Engineer: The target is an MmcQ/YjbR family DNA-binding protein from Acidobacteriota, and the sequence here may be one domain of it.
Target sequence: MMNAEHFRRIALQMEGAIEGAHMGHPDFRVNGRIFATLHPDLQRGMVKLTPEQQQRFTRENPEMFVPESGAWGRQGCTRVRLDLVGEDALGETITLAWQNTTRKNVVGQAKPKRKTRSIPPSPKR
Starting binder, a nanobody: QVQLQESGGGLVQAGGSLRLSCAVSGITVSLALMYWYRQAPGKQRELVAIINRDGRITYADSAKGRFTISRDNTKNTVYLQMDNLKPEDTAVYYCNAFRNFNPYWGQGTQVTVSS

Backbone model:
Amino acid sequence: MMNAEHFRRIALQMEGAIEGAHMGHPDFRVNGRIFATLHPDLQRGMVKLTPEQQQRFTRENPEMFVPESGAWGRQGCTRVRLDLVGEDALGETITLAWQNTTRKNVVGQAKPKRKTRSIPPSPKR
Amino acid sequence: QVQLQESGGGLVQAGGSLRLSCAVSGITVSLALMYWYRQAPGKQRELVAIINRDGRITYADSAKGRFTISRDNTKNTVYLQMDNLKPEDTAVYYCNAFRNFNPYWGQGTQVTVSS
């Protein structure tokens, strides 16, 4: 029972996450690489899982998580039905996509020109 | 007022063990998505483990087989048991709670693993 704003909020809470919006497709990037997107209809999202993670989520929740078509799906790109997914599964899959993408930080990756934010510690009272 | 307080960090020899605790007040840990992250100097913060509200657990590859996340609902506390520690596990470890689309972070606890 999520919507595009919920997806966006979760994605932008990831450390270093930046929203792009090119050609009407919101995307969410870390270190210059996309880890998640919103479909133009704003009813579906995409998360870049590993093939192993994708298999787990699609097996456990086939109505909520569907592989993308073609080579993208075989590489782990996974479509999320926002109207069916719960907060826990959405939070977990976006976090995994973010982690997968930060772990692809290889030799020679240029520092992004966009402002990168660390996730701050929670305020204490 | 939501507060998360990590403890249990310290200096340990490679191969050793530590147990981190995250004491939570202001929210119920069984009603939140609970995370452990870590951050080494000069590196981006990385996921270590997740425990969902229903108790389902997910580990990052670096943690699998060596670290165990658990939750004690009576103490409103989340734990990270870290075994067979390696120098590359040296980092500040952070507890994070996510509830109602709001993140809550602890201040972190330092873990230092000497060779």
């Amino acid at each position: 029972m999520m919507n595009a704003e919920h997806f966006r909020r979760i994605a932008l809470q990831m450390e270093g996450a930046i929203e792009g919006a090119h050609m009407g497709h919101p995307d969410f990037r870390v270190n210059g690489r996309i880890f998640a997107t919103l479909h133009p209809d704003l009813q579906r999202g995409m998360v870049k899982l590993t093939p192993e993670q994708q298999q787990r989520f699609t097996r456990e929740n086939p109505e909520m998580f569907v592989p993308e078509s073609g080579a993208w799906g075989r590489q782990g790109c996974t479509r999320v039905r926002l109207d069916l997914v719960g907060e826990d599964a959405l939070g977990e899959t976006i976090t995994l996509a973010w982690q997968n993408t930060t772990r692809k930080n290889v030799v020679g990756q240029a520092k992004p020109k966009r402002k990168t934010r660390s996730i701050p510690p929670s305020p204490k009272r | 007022q939501v507060q998360l307080q990590e403890s249990g960090g310290g200096l340990v020899q490679a191969g050793g063990s530590l147990r981190l605790s995250c004491a939570v007040s202001g929210i119920t840990v069984s009603l939140a998505l609970m995370y452990w992250y870590r951050q080494a100097p000069g590196k981006q913060r990385e996921l270590v483990a997740i425990i969902n509200r229903d108790g389902r657990i997910t580990y990052a590859d670096s943690a699998k087989g060596r670290f165990t996340i658990s939750r004690d609902n009576t103490k409103n506390t989340v734990y990270l048991q870290m075994d067979n520690l390696k120098p590359e596990d040296t980092a500040v470890y952070y507890c994070n709670a996510f509830r109602n689309f709001n993140p809550y972070w602890g201040q972190g606890t330092q873990v230092t693993v000497s060779s």
Every structure and every binding outcome we discuss is computed by a model, not measured at the bench.

Engineer: The first mutant carries three substitutions: Y35->W in CDR1, and F101->Q and P103->A in CDR3. How does it compare with the starting design?

Analyst: Its predicted affinity is much lower, so the starting design remains the incumbent. Counting sequentially along each chain, binder Y35 hydrogen-bonds to and packs against target T95. F101 lies against target M2, H6, R9, I10 and E87, while P103 touches target Q13. The model settles on no reliable pose for the mutant, so its new contacts can't be read. Replacing aromatic F101 with polar Q probably costs nonpolar contact, but three changes came together and none can be blamed alone.

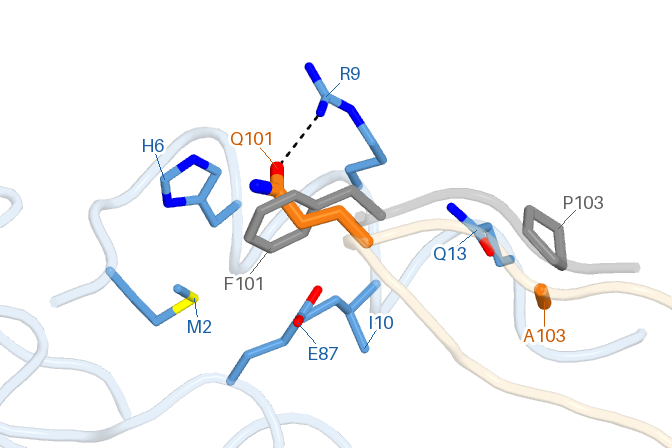
F101->Q and P103->A near target residues M2, H6, R9, I10, Q13 and E87, with the old side chains gray, the new ones orange and the target's residues blue. Dashes in these pictures mark polar contacts in a single prediction; the text follows the consensus of the predictions, so the two can differ.

Engineer: Next is a single substitution in CDR2, T58->G. What does the model say?

Analyst: The mutant comes out far behind in the prediction, and the incumbent stays. Binder T58 hydrogen-bonds to target R56 and E92 and packs on target L96. Glycine has no side chain to do either job, which likely explains the drop, although the mutant's own pose is too uncertain to inspect. As this is the only change, the loss does belong to position 58.

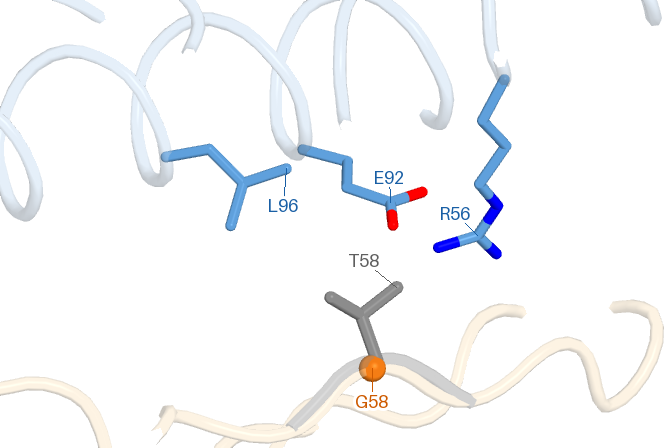
T58->G laid onto the earlier design's pose, with target residues R56, E92 and L96.

Engineer: Now three neighbors in CDR3 of the same incumbent: R99->W, N100->R and F101->Y.

Analyst: This mutant is far less likely to bind, by the model, and is not carried forward. In the incumbent, R99 has only marginal contact with target E87, N100 uses its backbone to hydrogen-bond to E87, and F101 packs on M2, H6, R9, I10 and E87. No trustworthy pose emerges for the trio. Two bulky side chains at 99 and 100 may crowd the loop, but the result doesn't separate them from F101->Y.

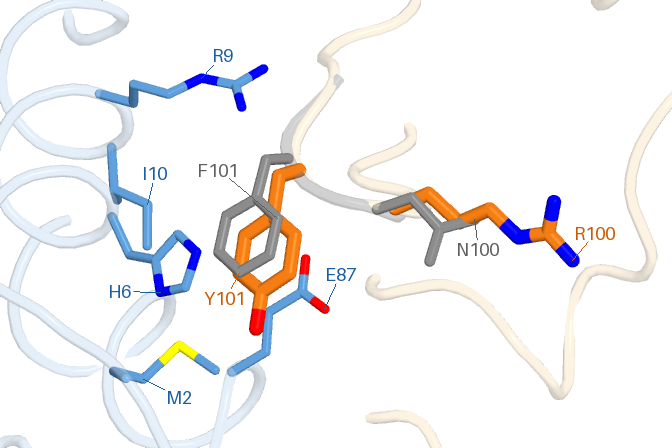
N100->R and F101->Y laid onto the earlier design's pose, with target residues M2, H6, R9, I10 and E87.

Engineer: What about T58->N in CDR2 together with F101->R and P103->S in CDR3?

Analyst: Predicted binding is greatly reduced, leaving the incumbent in place. T58 contributes its contacts with target R56, E92 and L96, F101 its broad packing around I10, and P103 its contact with Q13. The model can't place the mutant dependably. Putting a charged arginine where an aromatic ring meets nonpolar surface is a plausible problem, though the three effects remain entangled.

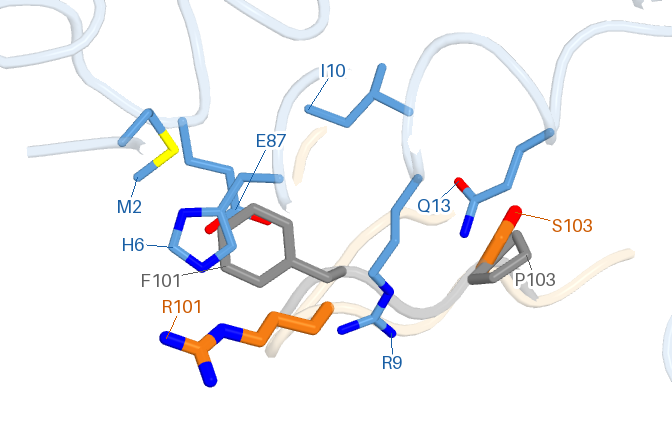
T58->N is not drawn; F101->R and P103->S are laid onto the earlier design's pose, with target residues M2, H6, R9, I10, Q13 and E87.

Engineer: A single CDR2 substitution follows: R56->N, on the binder's own R56.

Analyst: Predicted affinity is lower, though the drop is not among the large ones. The incumbent is kept. Binder R56 forms salt bridges with target E60 and E92, despite sitting close to the target's own, like-charged R56. The new N56 holds no lasting contact with the target, and binder N52 also loses its hydrogen bond to E92. A new salt bridge from binder R45 to target E15 doesn't make up for this in the prediction. The likely reason is charge: asparagine is neutral and can't pair ionically with the two glutamates.

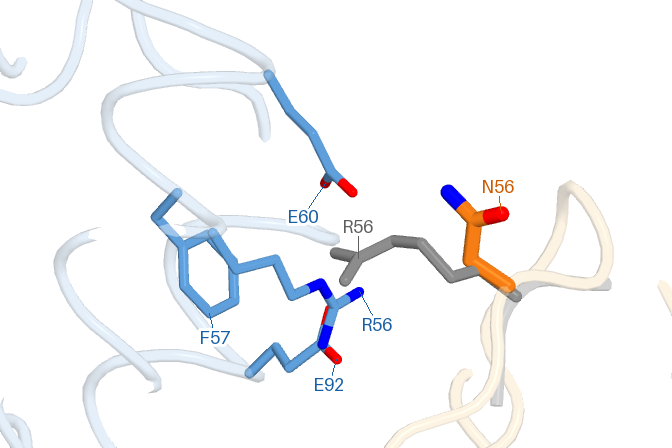
R56->N in the binder, with target residues R56, F57, E60 and E92.

Engineer: The next mutant combines R53->D in CDR2 with N100->I and F101->V in CDR3.

Analyst: It falls far behind in the prediction and is dropped. Binder R53 makes a salt bridge to target D88, packs on it and also reaches it with a backbone hydrogen bond. N100 and F101 supply the contacts around E87 and I10 already described. The mutant yields no pose worth reading. Swapping R53 for aspartate sets negative charge against negative D88, a likely source of repulsion, but the CDR3 changes may contribute as well.

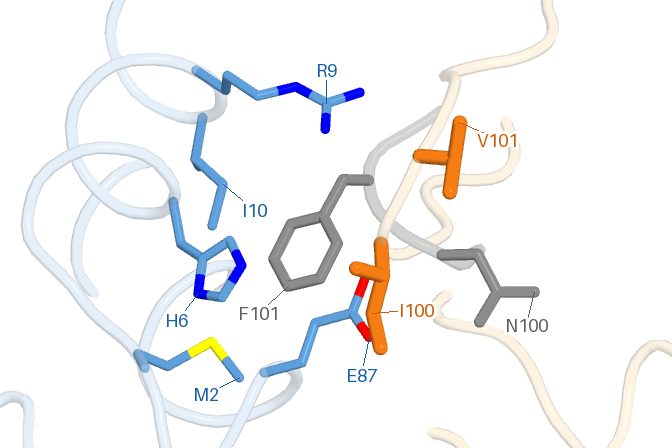
N100->I and F101->V laid onto the earlier design's pose, with target residues M2, H6, R9, I10 and E87.

Engineer: Here is one aromatic for another in CDR3: F98->W, still on the starting design.

Analyst: Predicted affinity is much higher, and this mutant becomes the incumbent. F98 packs on target I10, Q13 and E87; W98 keeps I10 and Q13 but not E87. Elsewhere, binder N52 now packs on D88, and the backbone of binder I57 hydrogen-bonds to target R56. Tryptophan's larger aromatic surface may help, but these contacts don't fully account for so large a gain.

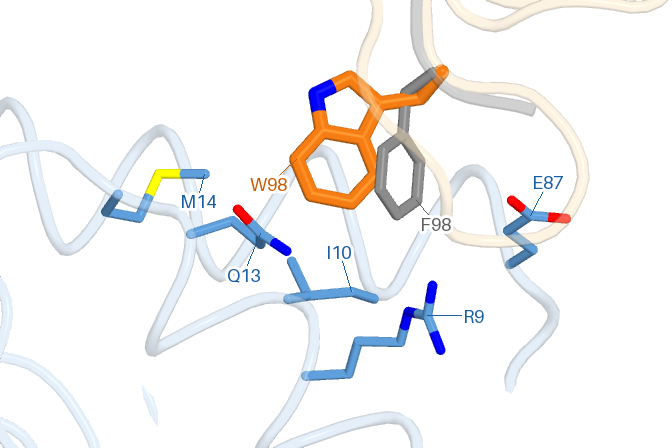
F98->W, with target residues R9, I10, Q13, M14 and E87.

Engineer: With W98 in place, three substitutions come together: L31->S in CDR1, and F101->Y and N102->T in CDR3.

Analyst: The mutant comes out ahead in the prediction, and all three changes are carried forward. Position 31 has no lasting target contact before or after. Y101 still packs on H6, I10 and E87, giving up M2 and R9, and its side chain gains a hydrogen bond to the backbone of E87. T102 loses the hydrogen bond that N102 makes to R9. Tyrosine's added hydroxyl may help by pairing polarity with an aromatic ring, but the gain belongs to the set, not to Y101 alone.

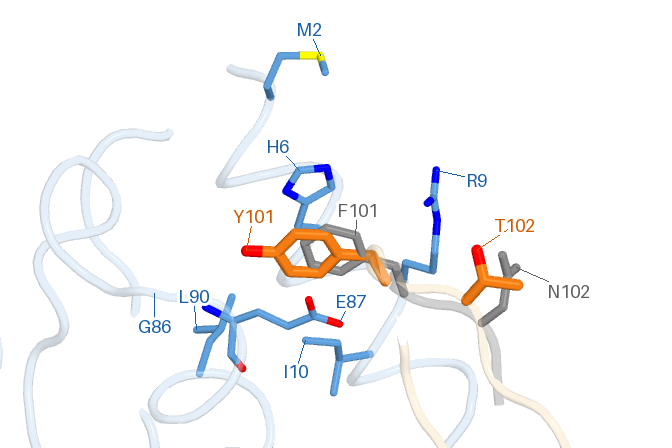
F101->Y and N102->T, with target residues M2, H6, R9, I10, G86, E87 and L90.

Engineer: On that new incumbent, try R56->Q and T58->K in CDR2 with P103->Q in CDR3.

Analyst: Predicted binding is sharply reduced, and the incumbent holds. At this point binder R56 bridges to target E60, T58 hydrogen-bonds to target R56 and packs on L96, and P103 packs on Q13. No dependable pose exists for the mutant. One likely difficulty is K58, which brings positive charge toward the target's positive R56, but the test can't isolate it.

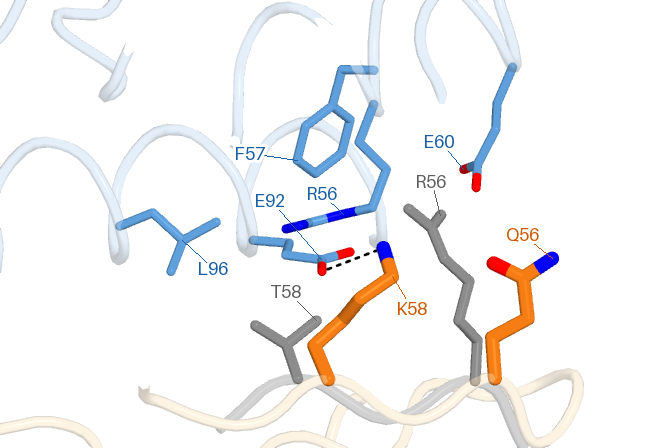
R56->Q and T58->K in the binder, with target residues R56, F57, E60, E92 and L96.

Engineer: Then P103->S by itself, in CDR3?

Analyst: It is far less likely to bind, by the model, so P103 stays. Proline packs on target Q13, whereas S103 hardly reaches it. The side chains of binder Y35 and Q39 also lose hydrogen bonds, to the backbone of G91 and to E15 respectively. Against that, W98 gains packing on E87, and Y101 on M2 and R9. Serine's smaller side chain may explain the weaker touch on Q13, but the mixed contacts don't explain the size of the drop.

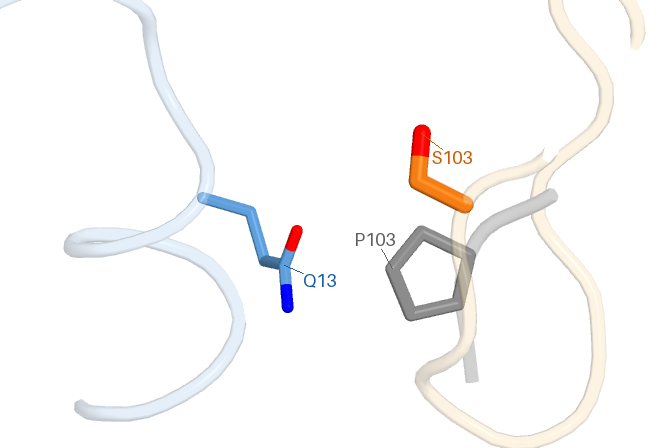
P103->S, with target residue Q13.

Engineer: The same P103->S now comes with two more CDR3 substitutions, W98->L and N100->K.

Analyst: The mutant is behind the incumbent in the prediction, by a plain margin, and isn't adopted. L98 keeps I10 but loses Q13. K100 preserves the backbone hydrogen bond to E87, and S103 now both packs on Q13 and hydrogen-bonds to it through its backbone. Q39 again loses its bond to E15. Leucine's smaller nonpolar surface could matter, yet several contacts are gained too, and the list gives no clear reason for the result.

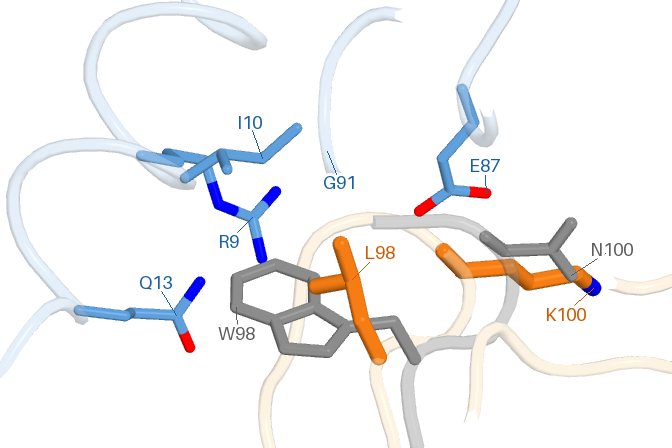
W98->L and N100->K, with target residues R9, I10, Q13, E87 and G91.

Engineer: Back in CDR2, the next mutant has R53->H, D54->Y and R56->L.

Analyst: Predicted affinity is much lower, and the incumbent is unchanged. Binder R53 bridges to target E87 and D88, and R56 to E60, while D54 has only slight contact with D88. The mutant's pose is too unsure to show what replaces them. Losing two firmly positive side chains opposite acidic residues probably hurts, although D54->Y is mixed in.

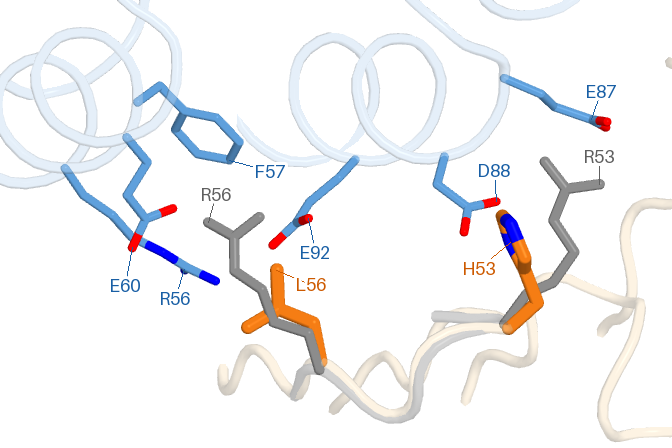
R53->H and R56->L laid onto the earlier design's pose, with target residues R56, F57, E60, E87, D88 and E92.

Engineer: Y101->S is next, alone in CDR3.

Analyst: The prediction puts it far behind, so Y101 is retained. Here the pose is readable: S101 keeps the backbone hydrogen bonds to R9 and E87, but the packing on H6, I10 and E87 disappears, along with the side chain's bond to the backbone of E87. The lost aromatic ring is the likely cause, because the backbone contacts survive and still don't rescue the predicted binding.

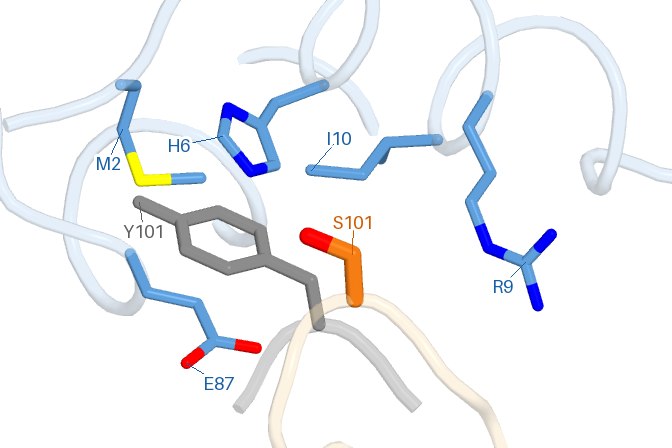
Y101->S with the old binder laid onto the new pose, and target residues M2, H6, R9, I10 and E87.

Engineer: Consider Y35->K in CDR1 with R53->L and R56->Y in CDR2.

Analyst: Predicted binding is greatly reduced, and nothing is carried forward. Y35 packs on T95, hydrogen-bonds to it and also bonds to the backbone of G91; R53 and R56 hold their salt bridges to E87, D88 and E60. The model finds no convincing arrangement for the mutant. Two positive charges facing acids are gone, which likely matters, but Y35->K could share the blame.

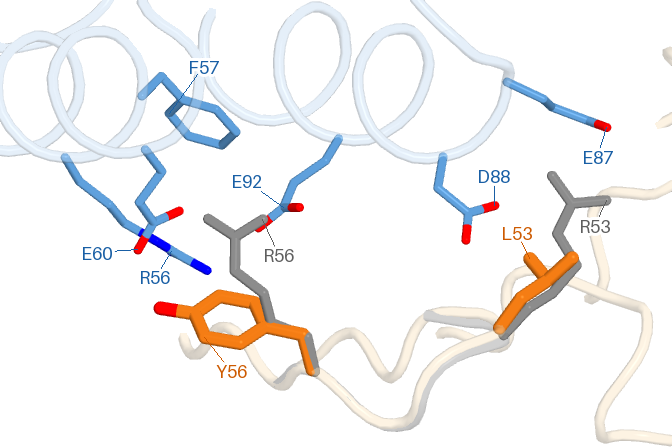
R53->L and R56->Y laid onto the earlier design's pose, with target residues R56, F57, E60, E87, D88 and E92.

Engineer: Next are D54->K in CDR2 and, in CDR3, W98->L and P103->S.

Analyst: This one is more likely to bind, by the model, and becomes the incumbent with all three substitutions. K54 touches D88 only slightly, as D54 does. L98 packs on I10 and E87, and S103 packs on Q13 while its backbone hydrogen-bonds there. L33 adds packing on E87, N52 on E92, and R45 a salt bridge to E15; Y35 and Q39 each lose a hydrogen bond. Exchanging negative for positive charge near D88 may help, but the gain can't be pinned on K54.

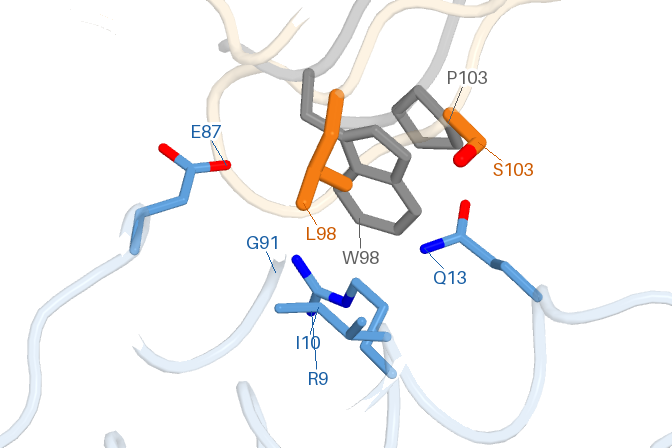
W98->L and P103->S, with target residues R9, I10, Q13, E87 and G91.

Engineer: From there, try N52->E in CDR2 with R99->H and T102->H in CDR3.

Analyst: The mutant is far behind in the prediction, and the incumbent stays. N52 packs on D88 and E92 and hydrogen-bonds to E92, whereas R99 and T102 make only glancing contact with E87 and Q13. The new pose can't be relied on. Glutamate at 52 probably meets repulsion from those two acids, though the histidines are not ruled out.

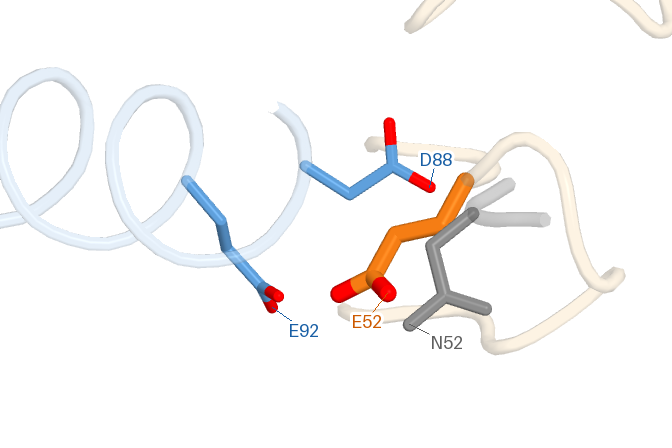
N52->E, with target residues D88 and E92.

Engineer: The last mutant has K54->N in CDR2, plus N100->Y and S103->N in CDR3.

Analyst: Predicted affinity is lower, by a plain margin, so the incumbent survives. Y100 keeps the backbone bond to E87, and N103 even adds a side-chain hydrogen bond to Q13. Meanwhile, L33 loses its packing on E87 and N52 its packing on E92. Removing the positive charge at 54 may weaken attraction to the nearby acids, but the contacts are mixed and the changes are not separated.

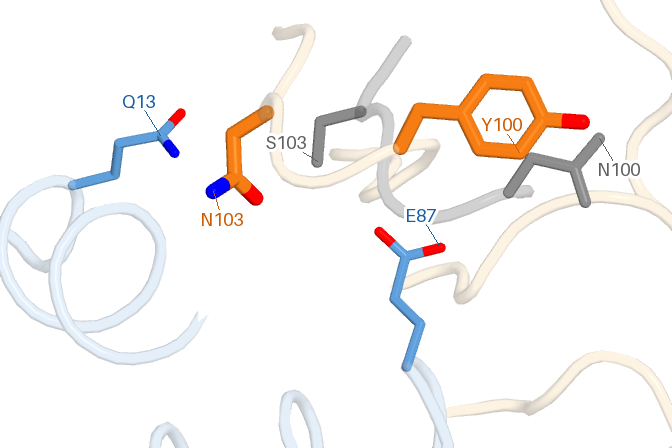
N100->Y and S103->N, with target residues Q13 and E87.

Engineer: Which design finishes as the overall best?

Analyst: The mutant that brought in K54, L98 and S103. It also carries S31, Y101 and T102, and its predicted affinity is much higher than the starting design's.
Final design: QVQLQESGGGLVQAGGSLRLSCAVSGITVSSALMYWYRQAPGKQRELVAIINRKGRITYADSAKGRFTISRDNTKNTVYLQMDNLKPEDTAVYYCNALRNYTSYWGQGTQVTVSS

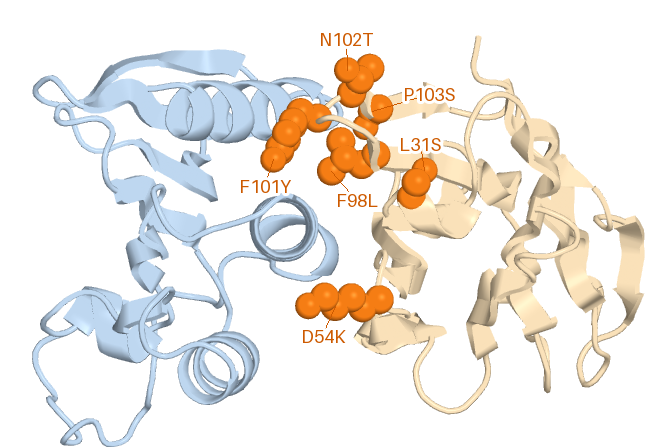
The whole final complex, target pale blue and binder pale orange, with the side chains that differ from the start as orange spheres.

Engineer: What does this target want from a binder?

Analyst: The predictions favor positive charge in CDR2 facing the target's acids. R56 serves E60 and E92, and its replacement by asparagine alone lowers predicted affinity. R53 serves E87 and D88; aspartate, histidine and leucine there all appear in losing mutants, though never alone. K54 belongs to the best design, but its own share is unknown. Extra negative charge here looks unwise, as N52->E suggests without proving. T58 should keep its small polar side chain, since glycine alone is heavily penalized.

In CDR3, position 101 wants an aromatic ring against H6, I10 and E87. Serine alone fails badly in the prediction, and tyrosine is present in both later incumbents. Position 98 wants a nonpolar side chain on I10: tryptophan beats phenylalanine in a direct comparison, while leucine wins only alongside K54 and S103. Position 103 depends on its surroundings, because serine is costly alone beside W98 yet part of the best design beside L98. N100 contacts E87 through its backbone, and no mutant that changes it comes out ahead, though it is never tested alone.

In CDR1, Y35 is best left against T95 and G91, with the caution that its substitutions always came in company. L33, on E87, D88 and G91, and L47 in the framework, on T95 and Q99, supply further nonpolar contact, but neither is ever varied, so their importance is only inferred.